# Antibody Fv variants against archaeal elongation factor 1-beta

Target, elongation factor 1-beta from Archaea: MATAGIQFKIMPEGIDTDLETLKSEIKTKIESFESGVFNEAKEEPIAFGLKALIVTIALSEDEESDAVEKALSEIEGVSSVELIDYRRVVG

Starting Fv, numbered sequentially along each chain: VH: QVQLVQSGAEVKKPGASVKVSCKASGYTFINYYMHWVRQAPGQGLEWMGRIDPEDGETKYAPRLQDRVTMTRDTSTSTVYMELSSLRSEDTAVYYCARSENRYSIDYWGQGTTVTVSS VL: DVVMTQSPLSLPVTLGQPASISCKSSQSLLDDKGRTVLHWFQQRPGQSPRRLIYKVSYRTFGVPDRFSGSGSGTDFTLKISRVEAEDVGVYYCMQSSPDSSTFGQGTRLEIK

Folding the sequences together gives this model.
Amino acid sequence: MATAGIQFKIMPEGIDTDLETLKSEIKTKIESFESGVFNEAKEEPIAFGLKALIVTIALSEDEESDAVEKALSEIEGVSSVELIDYRRVVG
Amino acid sequence: QVQLVQSGAEVKKPGASVKVSCKASGYTFINYYMHWVRQAPGQGLEWMGRIDPEDGETKYAPRLQDRVTMTRDTSTSTVYMELSSLRSEDTAVYYCARSENRYSIDYWGQGTTVTVSS
Amino acid sequence: DVVMTQSPLSLPVTLGQPASISCKSSQSLLDDKGRTVLHWFQQRPGQSPRRLIYKVSYRTFGVPDRFSGSGSGTDFTLKISRVEAEDVGVYYCMQSSPDSSTFGQGTRLEIK
């Protein structure tokens, strides 16, 4: 079964969004997928005070990144979700 | 923004070959499969085959495997489909389309009209 | 070769009414892992196809919830709960296997 590494860029609704709570909710949502593995969420400064979350996950090729993107976009406090990298398992 | 931009329309005679290009942008080219699908006038969609741009591996529809060749150029993020020994029944719109895996086509090019006539 | 057969081939519908499109395969699409790789595409007049439904019943992100897919084994259905003018076009089912993919003949949906 092939695995893909995926990165999403997640914009919070505002500068005052609790990013640690959001990271925890993201992790829970990713792990609700049968093959979903949460690897990390890193904060990326965008402008003064505004930060995006760069979320890295693994997912089997049997599950679609579209389904994960939809699920993440439904989390309270999320303004937008963008898939920024998709990598098939090398080897 | 994912974009698949195909080369322009072609007019060919029976027996000739045609080579259609599909330039990808807005994503990491080698991480997605590329399919070719054609549509004869007033007809449905016919899957022609796919290429894995990472290593160039291909799978072709059995009906076309003797006449179709798919290649790629990773330096220009471009996939090519060449169909040889053209017949009038090969007149169609040819689409490139990508997928995350071997199955799930998610984005289509604008199509390239190939007309085969005497 | 897996043959995909759609019915009806032409489907005139009154605006606001439901529509149902059948797709049958010549052999079971259930794979060794219990998966069924059957997709639905929409092609509006003059446009490239777009994916509506994947893996039988999963709606592509951004596709309205009036579209739904169902089925198993060899029998599959696409339903539109309330047809809108923008739904005019041709609908295709597609099966995929590791070695090849095949489309149904298409169903032309039109407003009567």
């Amino acid at each position: 079964m092939a695995t893909a590494g995926i990165q999403f860029k997640i914009m919070p609704e505002g500068i005052d969004t609790d990013l640690e709570t959001l990271k925890s909710e993201i992790k829970t949502k990713i792990e609700s997928f049968e093959s979903g593995v949460f690897n990390e969420a890193k904060e990326e400064p965008i402008a003064f005070g505004l930060k995006a979350l760069i979320v890295t996950i693994a997912l089997s090729e049997d599950e679609e990144s579209d389904a994960v993107e939809k699920a993440l976009s439904e989390i309270e406090g999320v303004s937008s979700v963008e898939l920024i990298d998709y990598r098939r398992v090398v080897g | 923004q994912v974009q698949l931009v195909q080369s322009g329309a072609e007019v060919k005679k029976p027996g000739a070959s045609v080579k259609v290009s599909c330039k990808a942008s807005g994503y990491t080219f080698i991480n997605y499969y590329m399919h070719w699908v054609r549509q004869a006038p007033g007809q449905g969609l016919e899957w022609m085959g796919r290429i894995d741009p990472e290593d160039g591996e291909t799978k072709y529809a059995p009906r076309l495997q003797d006449r179709v060749t798919m290649t790629r150029d990773t330096s220009t993020s471009t996939v090519y489909m060449e169909l040889s020994s053209l017949r009038s029944e090969d007149t169609a719109v040819y689409y490139c389309a990508r997928s995350e895996n071997r199955y799930s086509i998610d984005y289509w090019g604008q199509g390239t009209t190939v007309t085969v006539s005497s | 070769d897996v043959v995909m057969t759609q019915s009806p081939l032409s489907l005139p519908v009154t605006l606001g009414q439901p529509a149902s499109i059948s797709c049958k395969s010549s052999q079971s699409l259930l794979d060794d892992k219990g998966r069924t790789v059957l997709h639905w595409f929409q092609q509006r007049p003059g446009q490239s196809p777009r994916r509506l439904i994947y893996k039988v019943s999963y709606r592509t992100f951004g596709v309205p919830d009036r579209f739904s897919g169902s089925g198993s084994g060899t029998d599959f259905t696409l339903k539109i709960s309330r047809v809108e003018a923008e739904d005019v076009g041709v609908y295709y089912c597609m099966q995929s296997s590791p070695d090849s993919s095949t489309f149904g003949q298409g169903t032309r949906l039109e407003i009567k």

All structures and shifts in binding are computed, not measured, and reflect how a predictive model judges each interface.

## The heavy-chain loops

The first mutant combines heavy-chain E54W and S104T. Originally, E54 forms a salt bridge with target R88, and S104 hydrogen-bonds to target E64. The mutant is predicted to bind better and becomes the parent sequence. T104 keeps the hydrogen bond and also packs against E64, plausibly through its added methyl group. W54 only grazes R88, and light-chain R51 loses its salt bridge to E64. Neither change can be credited alone.

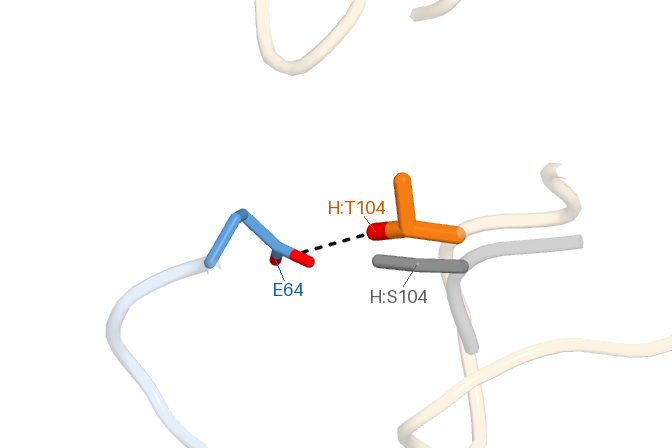
Heavy-chain S104T, with the old side chain gray, the new one orange and target E64 blue. Only one of the repeated predictions is pictured each time, with dashes for its possible hydrogen bonds; the text follows the consensus of the predictions, so the two can differ.

Heavy-chain N31S shortens a residue that lies against target Y86 and R87 and hydrogen-bonds to the backbone of Y86 and R88. By the model, binding is more likely, and the change is carried forward. Serine gives up only the bond to Y86. Nearby, heavy-chain T28 gains contacts with target D85 and R87, while heavy-chain Y33 loses a hydrogen bond to R88. The loop may settle more favorably along this strand.

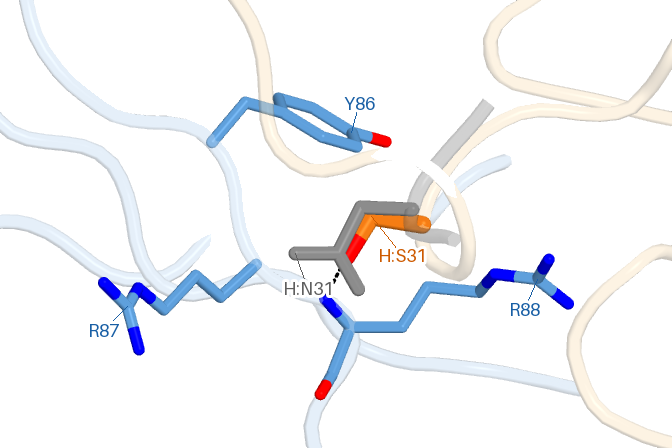
Heavy-chain N31S beside target Y86, R87 and R88.

## CDR-L2 and the target helix

Light-chain R59Q replaces an arginine close to the similarly charged target K70. Predicted binding improves, so Q59 joins the parent sequence. Glutamine makes little contact with target D66 or K70, suggesting that the benefit comes from relieving repulsion.

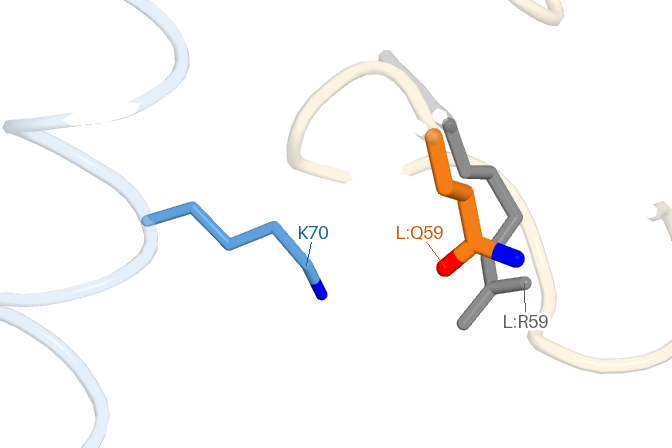
Light-chain R59Q near target K70.

Light-chain F61R removes a ring that rests on target E69, K70 and S73. This mutant is far less likely to bind, by the model. Arginine forms a salt bridge with E69 and a hydrogen bond to the backbone of target V81, but leaves K70 and S73. Polar links apparently cannot replace a flat ring covering the helix.

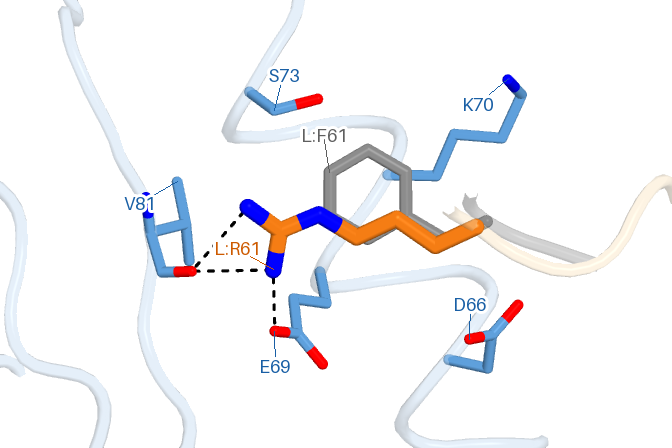
Light-chain F61R with target D66, E69, K70, S73 and V81.

Light-chain F61D exchanges the same helix-facing ring for a short acid. Binding is predicted to be much worse, and the model cannot place the antibody reliably. Aspartate probably sacrifices packing while bringing negative charge toward target D66 and E69.

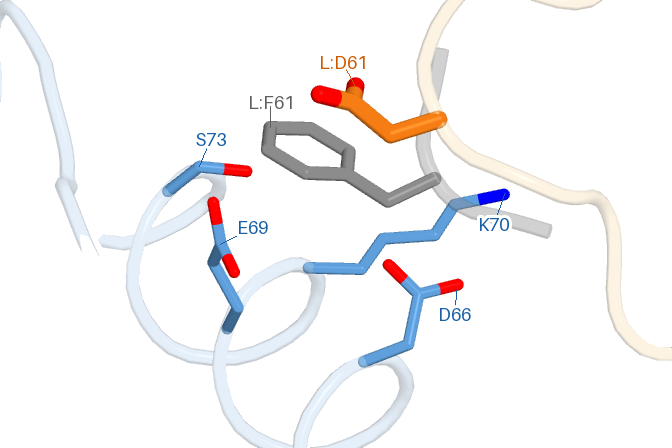
Light-chain F61D with target D66, E69, K70 and S73.

## The strand, helix and acidic loop

Heavy-chain I30W enlarges a residue that just brushes target R88. The model makes binding far less likely. W30 hydrogen-bonds to R88 through its backbone, but heavy-chain Y33 loses its packing there, and heavy-chain R102 loses its salt bridge to target E61. The bulky indole may shift neighboring loops.

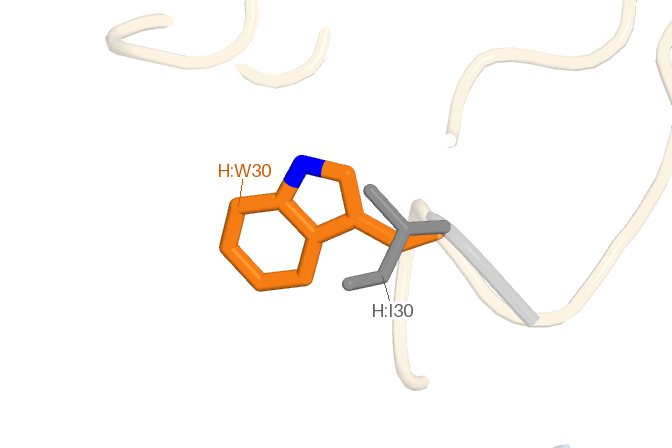
Close-up of heavy-chain I30W.

Heavy-chain E100P alters a glutamate that packs against target Y86 and hydrogen-bonds to both the side chain and backbone of target S65. The mutant is predicted to bind much worse. Proline still touches Y86 and adds a backbone hydrogen bond to it, but both S65 bonds disappear. The carboxylate likely anchors CDR-H3 at the start of the helix, which proline cannot do.

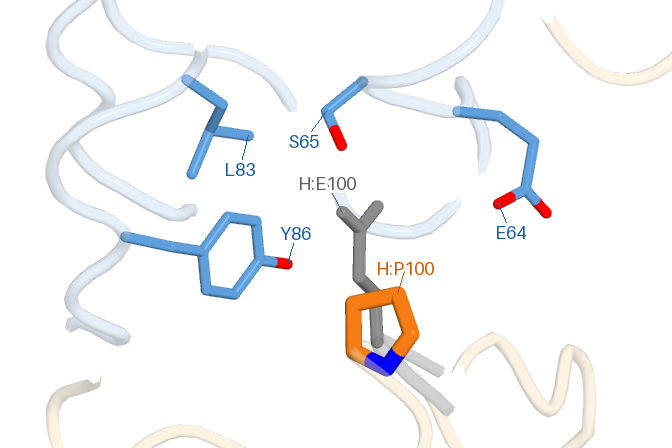
Heavy-chain E100P among target E64, S65, L83 and Y86.

Light-chain T60Y and F61D together replace a threonine in marginal contact with target D66 and the ring on the helix. Predicted binding is far worse, with no dependable bound arrangement. F61D is similarly damaging alone, so the effect of Y60 is unknown.

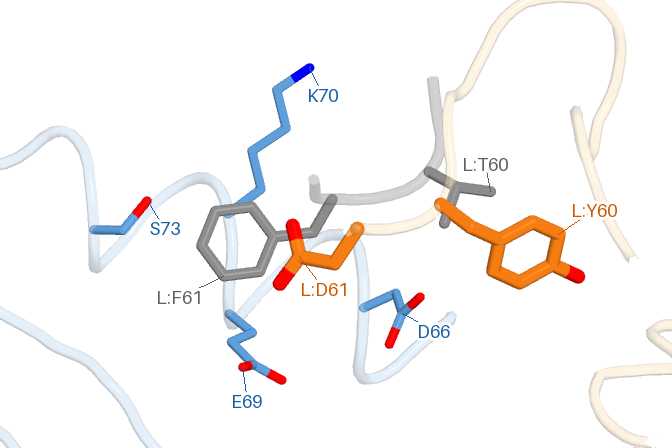
Light-chain T60Y and F61D with target D66, E69, K70 and S73.

Heavy-chain E100P with light-chain F61S changes both the partner of target S65 and the ring over target E69, K70 and S73. By the model, this pair is much less likely to bind. Its placement is uncertain, plausibly because two holds on the helix go at once.

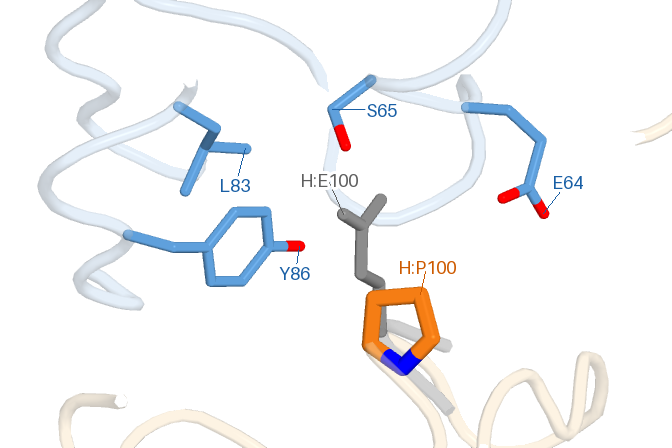
Heavy-chain E100P with target S65, Y86 and their neighbors.

Heavy-chain E100Y and light-chain R35Q replace, respectively, the glutamate bonded to target S65 and an arginine paired with target D62. The prediction is for much worse binding. No trustworthy structure emerges; loss of the carboxylate is a reasonable suspect, although the two effects cannot be separated.

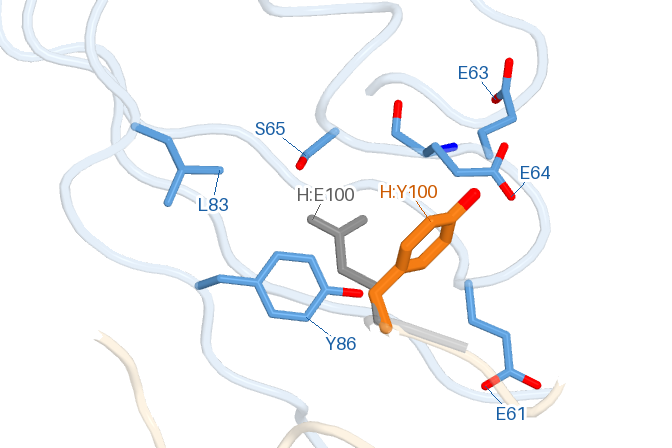
Heavy-chain E100Y, overlaid on the parent's pose, with target E61, E63, E64, S65, L83 and Y86.

Light-chain R35K keeps the positive charge of the residue that bridges to target D62. Predicted binding is about the same, and the parent sequence stands. Lysine makes no lasting contact with the target, so this salt bridge appears dispensable.

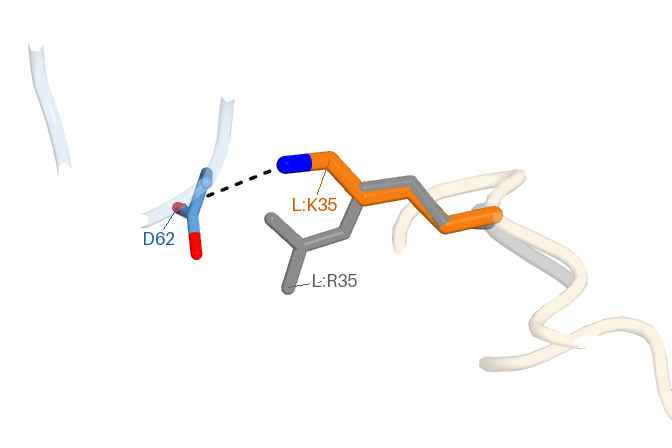
Light-chain R35K near target D62.

Heavy-chain Y32F removes a hydroxyl from a ring touching target Y86, while light-chain F61S removes the ring on the helix. The model finds binding far less likely. F32 still packs against Y86, whereas S61 hydrogen-bonds to target D66 without covering E69, K70 or S73. Lost helix packing is the likelier cause, given the other changes at this position.

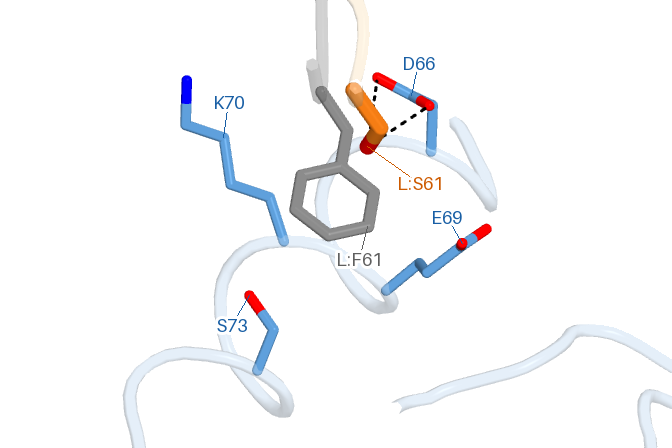
Light-chain F61S with target D66, E69, K70 and S73.

Heavy-chain S31Q and T104Y enlarge two small residues, the first lying along target Y86 to R88 and the second bonded to target E64. The pair is predicted to bind far worse. Q31 preserves the contacts of serine, while Y104 trades the E64 hydrogen bond for one to the backbone of target D62. Heavy-chain N101 also loses its bond to E64, and light-chain R51 its salt bridge to target D66. Tyrosine may crowd this region, though glutamine could contribute to the loss.

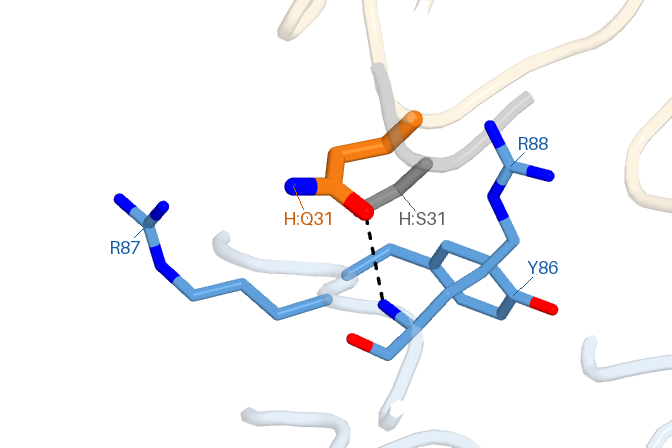
Heavy-chain S31Q beside target Y86, R87 and R88.

Light-chain Y54K changes a framework tyrosine that packs against target E64 and D66 and hydrogen-bonds to D66 and the backbone of target A67. Binding becomes much less likely, by the model, which finds no convincing pose. Although lysine complements the local charge, it probably cannot reproduce the fit of the ring and hydroxyl.

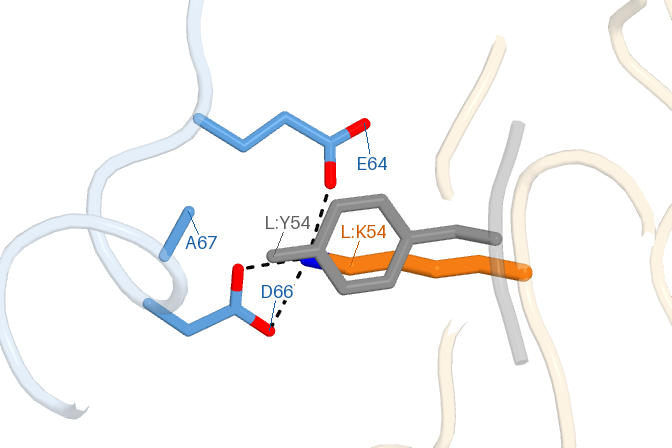
Light-chain Y54K with target E64, D66 and A67.

Heavy-chain S31D, at the serine along target Y86 to R88, comes with light-chain V37W, at a valine without stable target contact. The mutant is about as likely to bind as the parent sequence, by the model, and is not retained. D31 shifts its packing from Y86 toward R88, and W37 reaches target D62. Both changes may be neutral, or their effects may cancel.

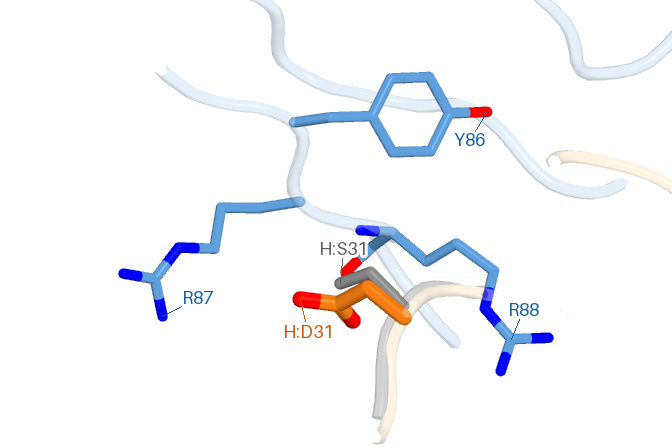
Heavy-chain S31D beside target Y86, R87 and R88.

## Around target R88 and S65

Heavy-chain W54D replaces a tryptophan that, in the current parent sequence, leans on target V90. Predicted binding is essentially unchanged, and W54 stays. Aspartate only skims target R88. The indole thus seems to add little, hinting that heavy-chain S104T mattered more in the first mutant.

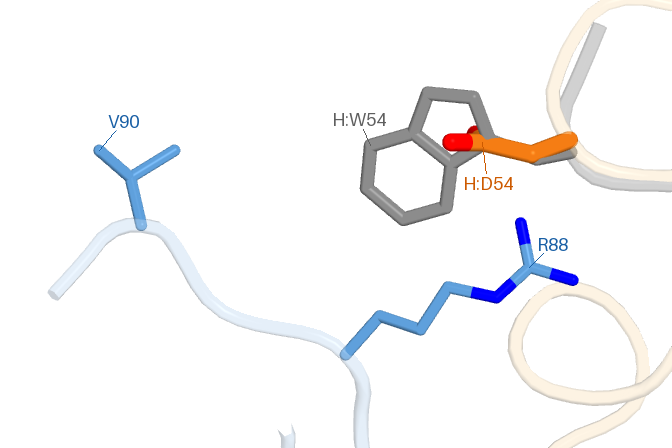
Heavy-chain W54D near target R88 and V90.

Heavy-chain Y33D puts an acid in place of a ring packed against target R88. The mutant is predicted to bind much worse. D33 forms a salt bridge with R88, but the one between heavy-chain R102 and target E61 is lost. Because heavy-chain D52 already pairs with R88, another acid may be worth less than aromatic packing.

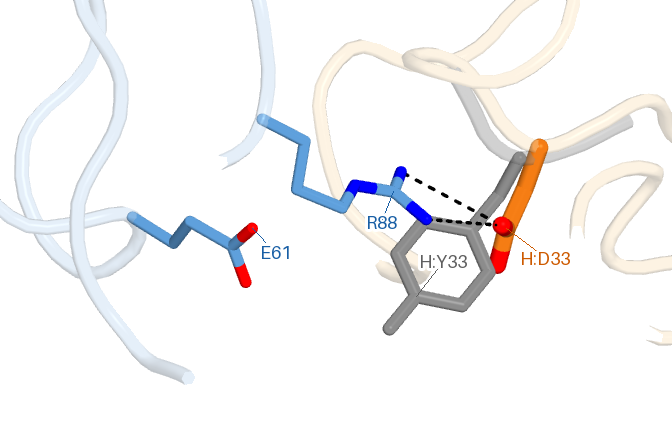
Heavy-chain Y33D with target E61 and R88.

Heavy-chain E100Y and light-chain T60D replace the partner of target S65 and a threonine at the edge of target D66. By the model, binding is far less likely, and the pose is unresolved. Loss of the S65 bonds is again plausible, perhaps compounded by repulsion between D60 and target D66.

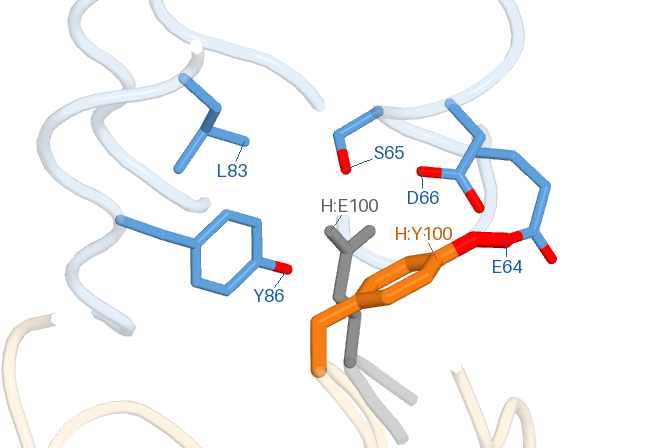
Heavy-chain E100Y with target E64, S65, D66, L83 and Y86.

## The whole interface

The best design carries heavy-chain N31S, E54W and S104T with light-chain R59Q, and is predicted to bind far better than the starting Fv.

Its sequence: VH: QVQLVQSGAEVKKPGASVKVSCKASGYTFISYYMHWVRQAPGQGLEWMGRIDPWDGETKYAPRLQDRVTMTRDTSTSTVYMELSSLRSEDTAVYYCARSENRYTIDYWGQGTTVTVSS VL: DVVMTQSPLSLPVTLGQPASISCKSSQSLLDDKGRTVLHWFQQRPGQSPRRLIYKVSYQTFGVPDRFSGSGSGTDFTLKISRVEAEDVGVYYCMQSSPDSSTFGQGTRLEIK

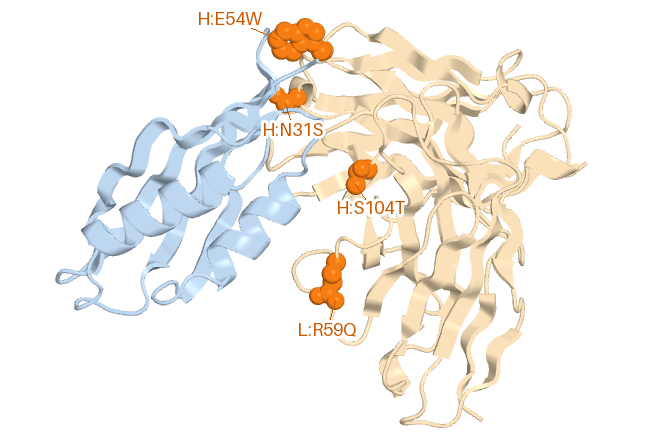
The final complex, with the target pale blue, the antibody pale orange and side chains that differ from the start as orange spheres.

Along the target helix, the predictions favor aromatic residues at light-chain Y54 and F61, a hydrogen-bonding carboxylate at heavy-chain E100 facing target S65, and neutral glutamine over arginine at light-chain 59. Along the strand, they favor a small serine at heavy-chain 31 and a ring at heavy-chain 33, beside the untested salt bridge from heavy-chain D52 to target R88. A compact, hydroxyl-bearing threonine at heavy-chain 104 appears to suit target E64, although this position is never changed alone.

Heavy-chain 54 tolerates aspartate, and light-chain 35 tolerates lysine. The predictions argue against tryptophan at heavy-chain 30, against replacing heavy-chain E100, and against exchanging heavy-chain Y33 or light-chain Y54 or F61 for a charged residue, even where a new salt bridge can form.